# Side-chain replacements in a minibinder against restriction endonuclease subunit S

The target is restriction endonuclease subunit S.

Target sequence: METWKKIRLGDACKTNTESYSTKEKWGFVNYLDTGNITNNTIDSIQFINLKNMKLPSRAKRKVRTDSIIYSTVRPNQRHFGIIKSQPENFLVSTGFAVIDVDTNILNADFLYYLLTQNTFVDNLHAVAEQTASAYPAIKPSDIENLEIEIPDLATQRKIACILSSLDRKIVKNTEINKNLAA

Starting binder sequence: MSIYMERLEELAKKNLKDPAFYDFVKDLTIEVVKMPISKEEAKKVMMERFKENGSDLKIARKFIDLIVEELKS

Co-folded model of the target and the binder:
């Protein structure tokens, strides 16, 4: 019987690694705010023409394929997802933690399903309420300091495949992103 | 993709329209994979949880069989 090992999440992933700089001089931005994604379902992406519109101050974080985006405010509202594709010039809000796994240790889909379990979300929300004043929130360090139990990568992939076969909504988010990029 | 995965996708398309039931099946799968138990014990644990959830037991058995065979193979 395989024993799952405990790891500190921050030892197996990096958070918030890439940001947009105005030195890049993009002509437009496709922007995802925290309120526009729930349980990996994207409601809308805001198109911002930088020739005549101001970039919102929170529109800063870049993502990669398999980045997990996880809202740090009111975790029980479930504003999180996993990126499978993205439109051109895509930025997400600084209200997300952007989590990129070390693929030698963690499968990204497996981690997404662990972090989005009802019991896990409830525990994070309880932490946010204990430490918050007016707005229940968690810090990126709260995410990095989480202890999780993981099997080997082959088993992680097996579990992720099973769970993704149950989860038709990931496919829909991919289609929406492609349409918005056109 | 294994035959169990193809069958599981088809079963999910037909039966996991309710978000609460989808979340239940997902969380139960994660719970059971952590248990140091045999294939047969896993099926028994899952069946009891589906019963407690008030699920259709014919549908529950189909999910259990496909999930456990893939996990334990």
């Amino acid at each position: 019987m395989e024993t799952w090992k405990k790891i500190r999440l921050g030892d197996a992933c990096k958070t918030n690694t890439e940001s947009y700089s105005t030195k890049e001089k993009w002509g437009f931005v496709n922007y995802l705010d925290t309120g526009n994604i729930t349980n990996n379902t994207i409601d809308s992406i805001q198109f911002i023409n930088l020739k005549n519109m101001k970039l919102p101050s929170r529109a800063k974080r870049k993502v990669r394929t398999d980045s997990i985006i996880y809202s740090t405010v009111r975790p029980n509202q479930r504003h999180f997802g996993i990126i499978k594709s993205q439109p051109e010039n895509f930025l997400v809000s600084t209200g997300f933690a952007v989590i990129d796994v070390d693929t030698n240790i963690l499968n990204a889909d497996f981690l997404y399903y662990l972090l989005t379990q009802n019991t896990f979300v409830d525990n994070l929300h309880a932490v946010a309420e204990q430490t918050a004043s007016a707005y229940p929130a968690i810090k990126p360090s709260d995410i990095e300091n989480l202890e999780i139990e993981i099997p080997d990568l082959a088993t992680q992939r097996k579990i992720a495949c099973i769970l993704s076969s149950l989860d038709r909504k990931i496919v829909k988010n991919t289609e929406i992103n492609k349409n918005l990029a056109a | 993709m294994s035959i169990y995965m193809e069958r599981l996708e088809e079963l999910a398309k037909k039966n996991l329209k309710d978000p609460a039931f989808y979340d239940f099946v997902k969380d139960l799968t994660i719970e059971v994979v952590k248990m140091p138990i045999s294939k047969e014990e896993a099926k028994k644990v899952m069946m009891e949880r589906f019963k407690e959830n008030g699920s259709d037991l014919k549908i529950a058995r189909k999910f259990i069989d496909l999930i456990v065979e893939e996990l334990k193979s």

All structures and binding effects described here are model predictions, and experiments might show something different.

## Step 1. M35F

M35F is predicted to be deleterious, so the starting sequence remains the working design. In this binder loop, methionine and phenylalanine alike only graze target Met1. The aromatic ring gains no packing, but the contacts do not explain the loss.

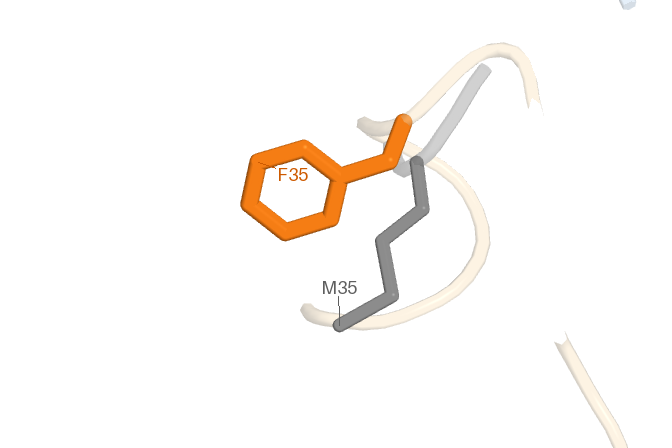
M35F, with the old side chain in gray and the new one in orange; target residues, otherwise blue, are too distant to be drawn. Each close-up shows one of several predicted models, with close polar atoms joined by dashes; the discussion ignores those that don't recur across predictions.

## Step 2. Y22R

Y22R gives a large predicted gain and enters the working design. Tyr22, in binder helix 2, lies against target Leu166 and Asp167 and hydrogen-bonds to the latter. Arginine keeps the Leu166 contact but brings its positive charge near target Lys169. These contacts alone do not account for the gain, although attraction to the acidic Asp167 is a plausible contribution.

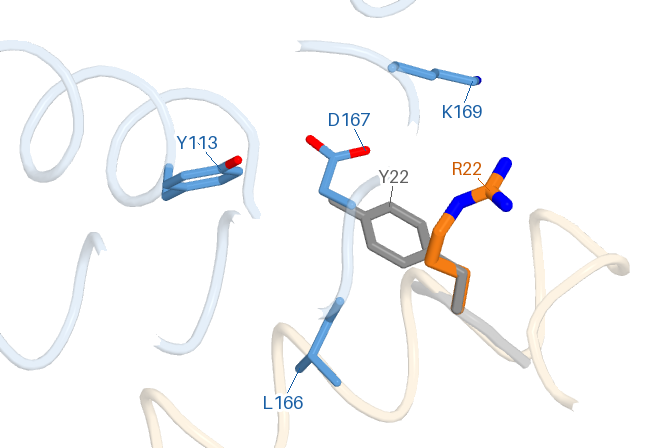
Y22R with target Tyr113, Leu166, Asp167 and Lys169.

## Step 3. K13R

K13R is predicted to be neutral and is not kept. Lys13, in binder helix 1, brushes target Arg168, while the arginine has no lasting target contact. The charge is preserved, and there appears to be little interaction to lose.

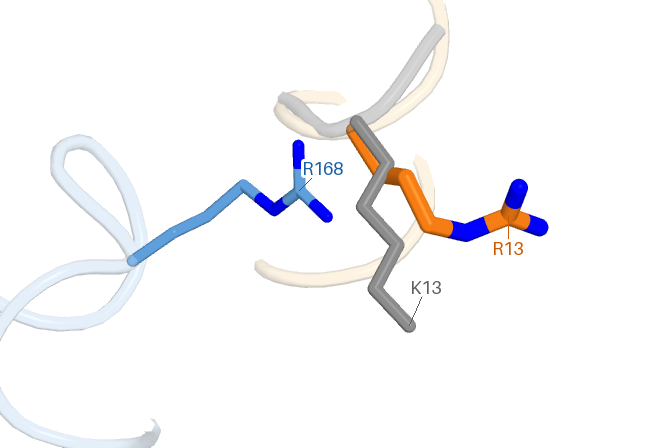
K13R with target Arg168.

## Step 4. D27I

With D27I, computed binding goes down, and the binder retains Asp27. This helix 2 residue rests against target Gln117 and hydrogen-bonds to both the backbone and side chain of target Asn118. Isoleucine, whose side chain cannot form hydrogen bonds, only skims Asn118. A salt bridge between binder Lys34 and target Glu149 also disappears, so lost polar interactions are the likely cause.

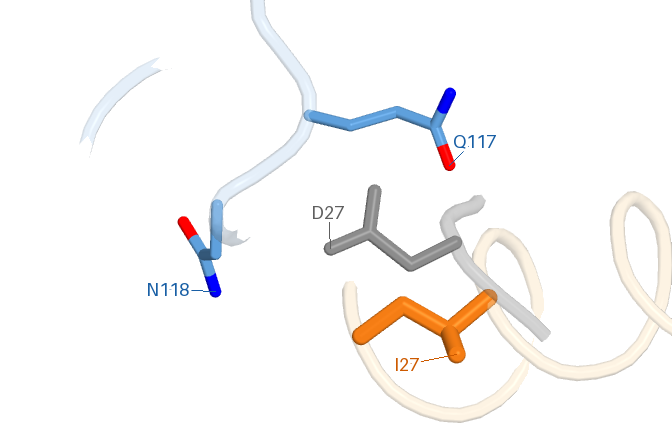
D27I with target Gln117 and Asn118.

## Step 5. E9S

E9S leaves computed binding about the same and is set aside. Both glutamate and serine make only marginal contact with target Ser165 from binder helix 1, suggesting that the length and charge of Glu9 matter little here.

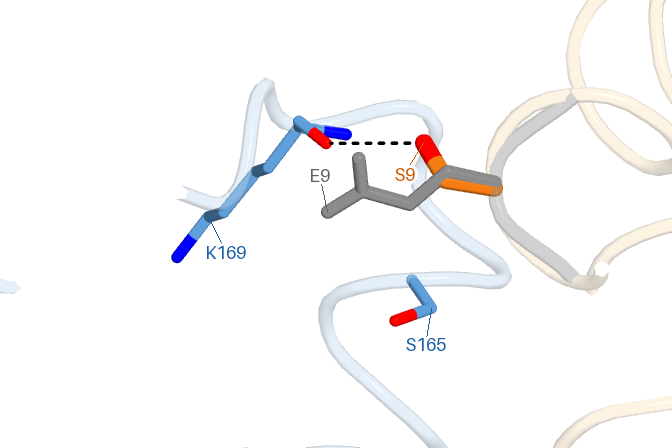
E9S with target Ser165 and Lys169, the old binder superimposed on the new pose.

## Step 6. I67A

The predicted effect of I67A is strongly negative, and isoleucine stays. From binder helix 4, Ile67 packs against target Ile162, which the short alanine hardly reaches. Binder Leu8 also loses contact with target Ser165 and Leu166, as does binder Lys26 with Leu166. Binder Leu71 gains contacts with target Lys158 and Ile159, but these apparently cannot make up for the missing hydrophobic packing.

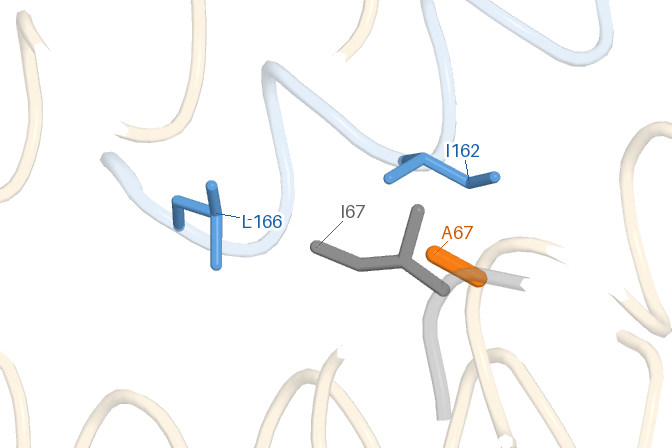
I67A with target Ile162 and Leu166.

## Step 7. D23Q

D23Q is predicted to be beneficial and is carried forward alongside Y22R. Asp23, in binder helix 2, makes only glancing contact with target Asn118. Glutamine lies against target Arg78 and hydrogen-bonds to it and to the backbone of target Thr116. Its longer reach, with an amide that can both donate and accept hydrogen bonds, probably suits this polar patch.

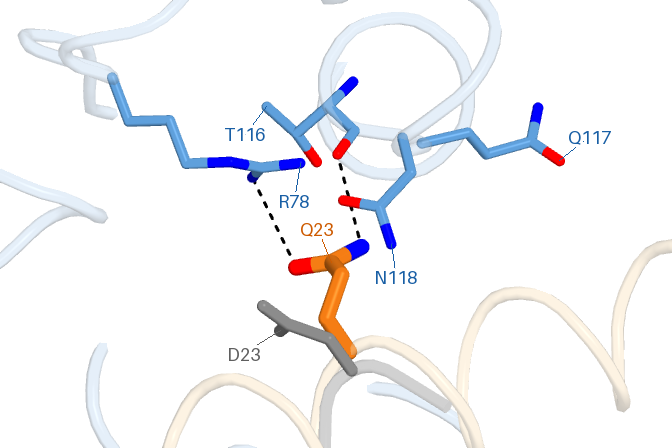
D23Q with target Arg78, Thr116, Gln117 and Asn118.

## Step 8. Q23K

Q23K produces a large predicted loss, so the working design keeps Gln23. Lysine gives up the hydrogen bonds to target Arg78 and Thr116 and places a positive charge beside the arginine. Repulsion likely adds to the cost of the lost bonds.

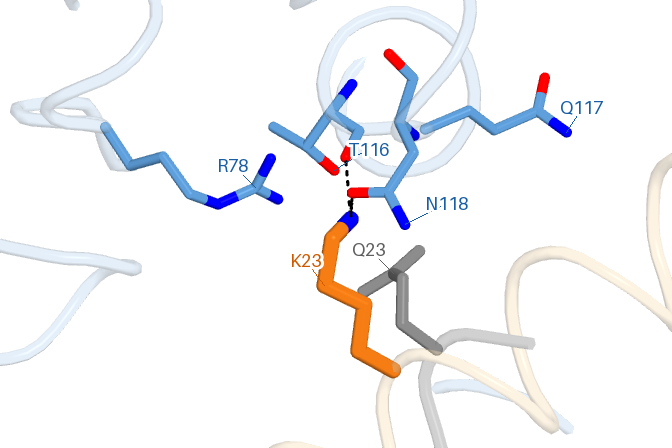
Q23K with target Arg78, Thr116, Gln117 and Asn118.

## Step 9. M5L

M5L outperforms the working design in silico and is adopted. In binder helix 1, leucine covers the same target residues as methionine, Cys161 and Ile162, while elsewhere binder Lys34 comes to rest against target Glu149. The branched, less flexible leucine may fit this hydrophobic surface at a lower entropic cost, though the unchanged partners leave the reason uncertain.

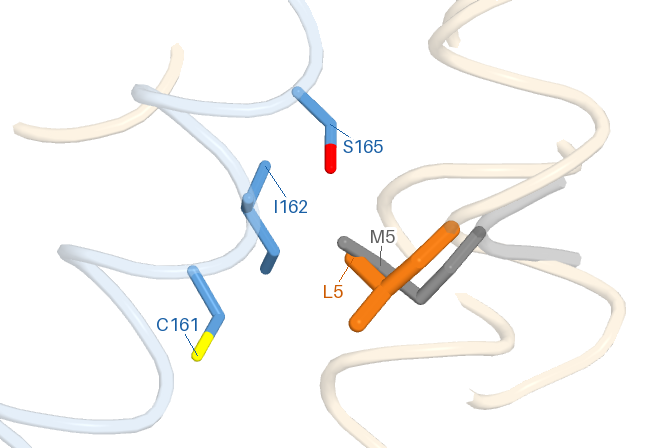
M5L with target Cys161, Ile162 and Ser165.

## Step 10. L8F

Computed binding goes down sharply with L8F, and the replacement is dropped. Leu8, in binder helix 1, lightly touches target Ile162, Ser165 and Leu166. Phenylalanine packs directly against Ile162, but binder Ile67 loses its contact with that residue. Binder Arg22 also stops packing against target Asp167, and binder Ser73 loses its backbone hydrogen bond to target Lys158.

New contacts form at binder Asp27, Ile30 and Leu71 without rescuing the result. The bulky ring may be forcing its neighbours into a poorer arrangement.

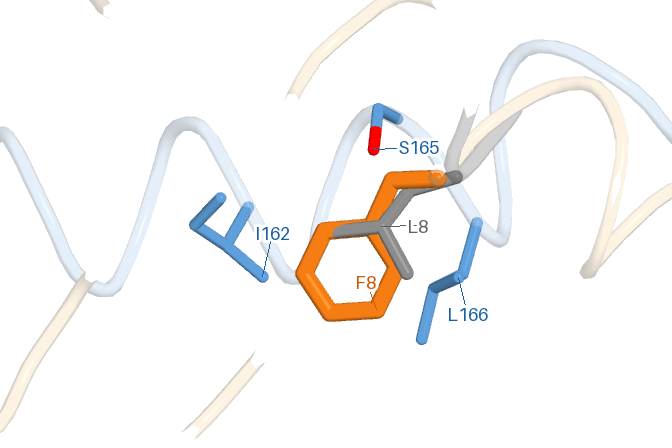
L8F with target Ile162, Ser165 and Leu166.

## Step 11. V25I

V25I is neutral in silico, and valine stays in binder helix 2. The extra carbon turns a slight contact with target Leu166 into fuller packing, and binder Ile30 gains contact with target Trp4. However, binder Arg22 loses the salt bridge to target Asp167 that it makes in the working design. These changes may cancel out.

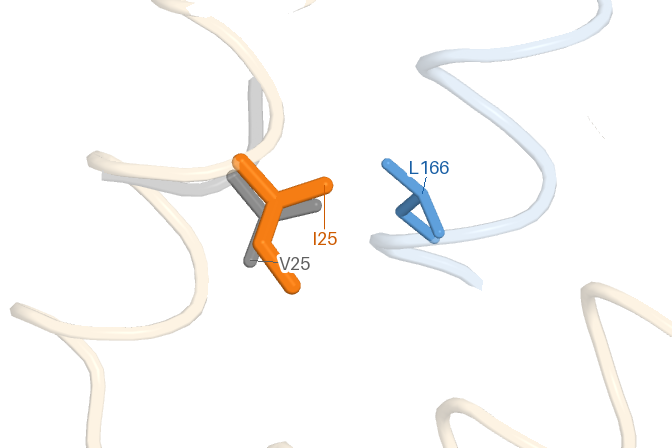
V25I with target Leu166.

## Step 12. L57V

L57V brings neither a clear predicted gain nor a loss and is not retained. Neither side chain steadily engages the target from this position in binder helix 4. Contacts appear between binder Lys13 and target Arg168 and between binder Ile30 and target Trp4, with no evident benefit.

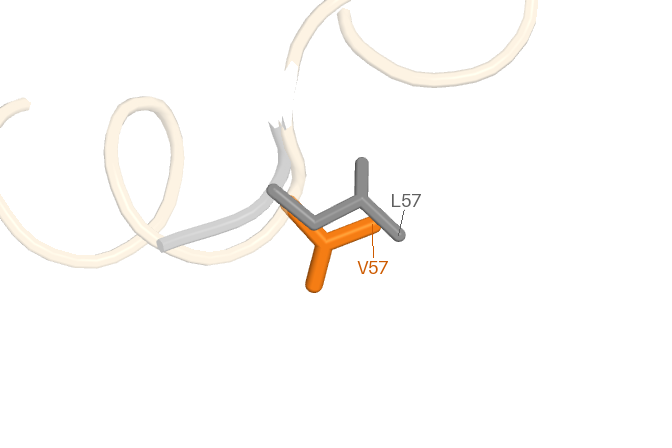
L57V, with no target residue near enough to be drawn.

## Step 13. Q23K

Q23K, now made in the design carrying Leu5, is again predicted to be strongly deleterious and is discarded. This time lysine preserves the hydrogen bond to the backbone of target Thr116, but it still trades the bond to target Arg78 for a close approach of like charges. Packing is also lost between binder Arg22 and target Asp167 and between binder Lys26 and target Tyr113. The mismatch with Arg78, common to both lysine variants, is the likeliest explanation.

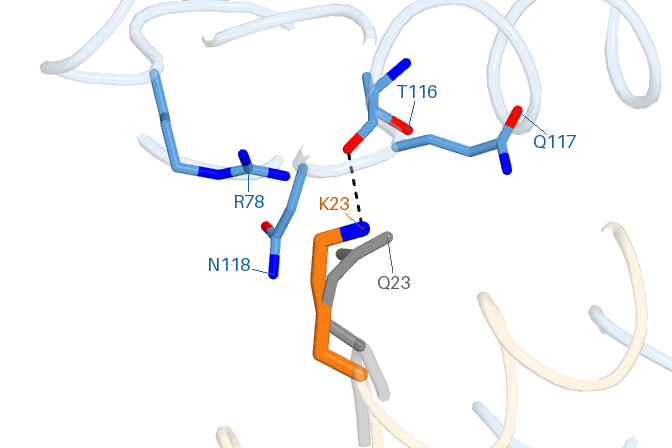
Q23K with target Arg78, Thr116, Gln117 and Asn118.

## Step 14. S73E

The predicted effect of S73E is negligible, leaving the working design unchanged. Ser73, the binder's last residue, hydrogen-bonds through its backbone to target Lys158, whereas glutamate holds no persistent contact. Chain ends are often mobile, which may be why this bond seems dispensable.

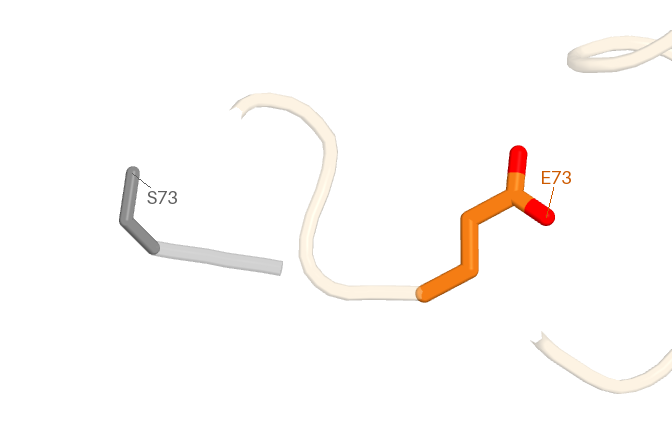
S73E, with the old binder superimposed on the new pose and no target residue close enough to appear.

## Step 15. D27Y

D27Y underperforms by a wide margin in silico, so the binder keeps Asp27. Aspartate contacts target Gln117 and hydrogen-bonds to the backbone of target Asn118. Tyrosine lies against both residues and bonds to the Asn118 side chain instead. Meanwhile, binder Gln23 loses its hydrogen bonds to target Arg78 and Thr116, and binder Arg22 its packing against target Asp167. As with isoleucine, the missing backbone bond probably matters, and the ring may also unsettle the neighbouring polar contacts.

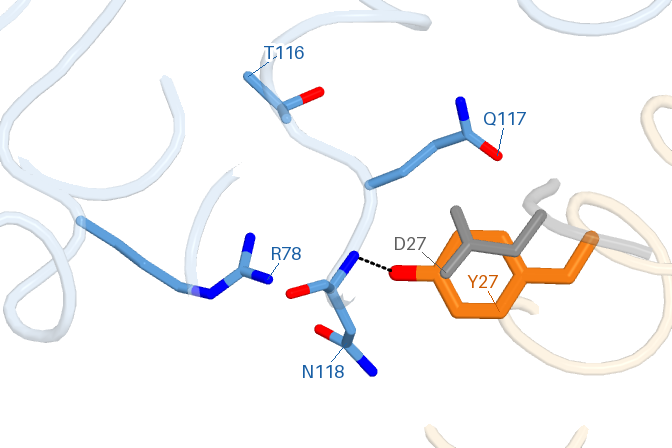
D27Y with target Arg78, Thr116, Gln117 and Asn118.

## The final design and what the target favors

The best design in the series carries M5L+Y22R+D23Q. It shows a large predicted gain over the start, and its interface is modelled with confidence.

Final binder sequence: MSIYLERLEELAKKNLKDPAFRQFVKDLTIEVVKMPISKEEAKKVMMERFKENGSDLKIARKFIDLIVEELKS

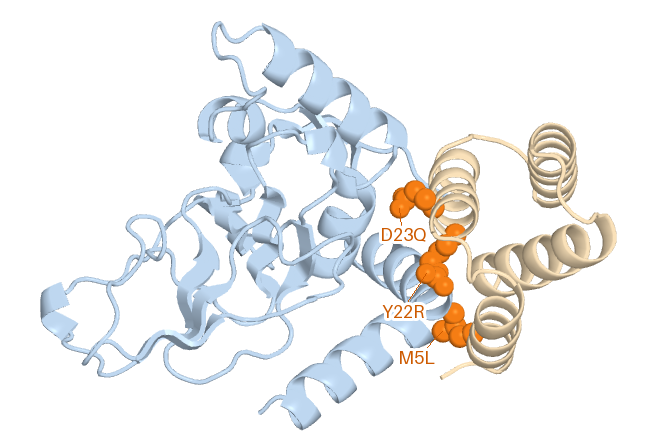
The final complex, with the target in pale blue, the binder in pale orange and the side chains that differ from the start as orange spheres.

The predictions favor hydrophobic coverage of the target helix bearing Ile159, Cys161, Ile162, Leu163 and Leu166. Around Ile162, binder position 5 prefers leucine to methionine, position 67 isoleucine to alanine, and position 8 leucine to phenylalanine, suggesting that medium-sized aliphatic side chains fit well. Binder Ala12, Leu16, Thr29, Ile30, Val33, Phe63 and Leu71 also cover this helix, although no step tests them.

Around this core, the predictions favor matched polar partners on binder helix 2. Arg22 gives the largest predicted gain and, in the final model, forms a salt bridge with target Asp167 and contacts target Ile170. Binder Gln23 links target Arg78 and the Thr116 backbone, while binder Asp27 bonds to the backbone of target Asn118. The untested binder Lys26 and Lys34 pair with target Asp167 and Glu149, respectively.

The replacements tried at binder positions 9, 13, 25, 57 and 73 make little predicted difference. The models disfavor lysine facing target Arg78, isoleucine or tyrosine at binder position 27, phenylalanine at 8 or 35, and trimming 67 to alanine. Overall, they favor side chains that improve the local fit while leaving the surrounding packing and hydrogen bonds intact.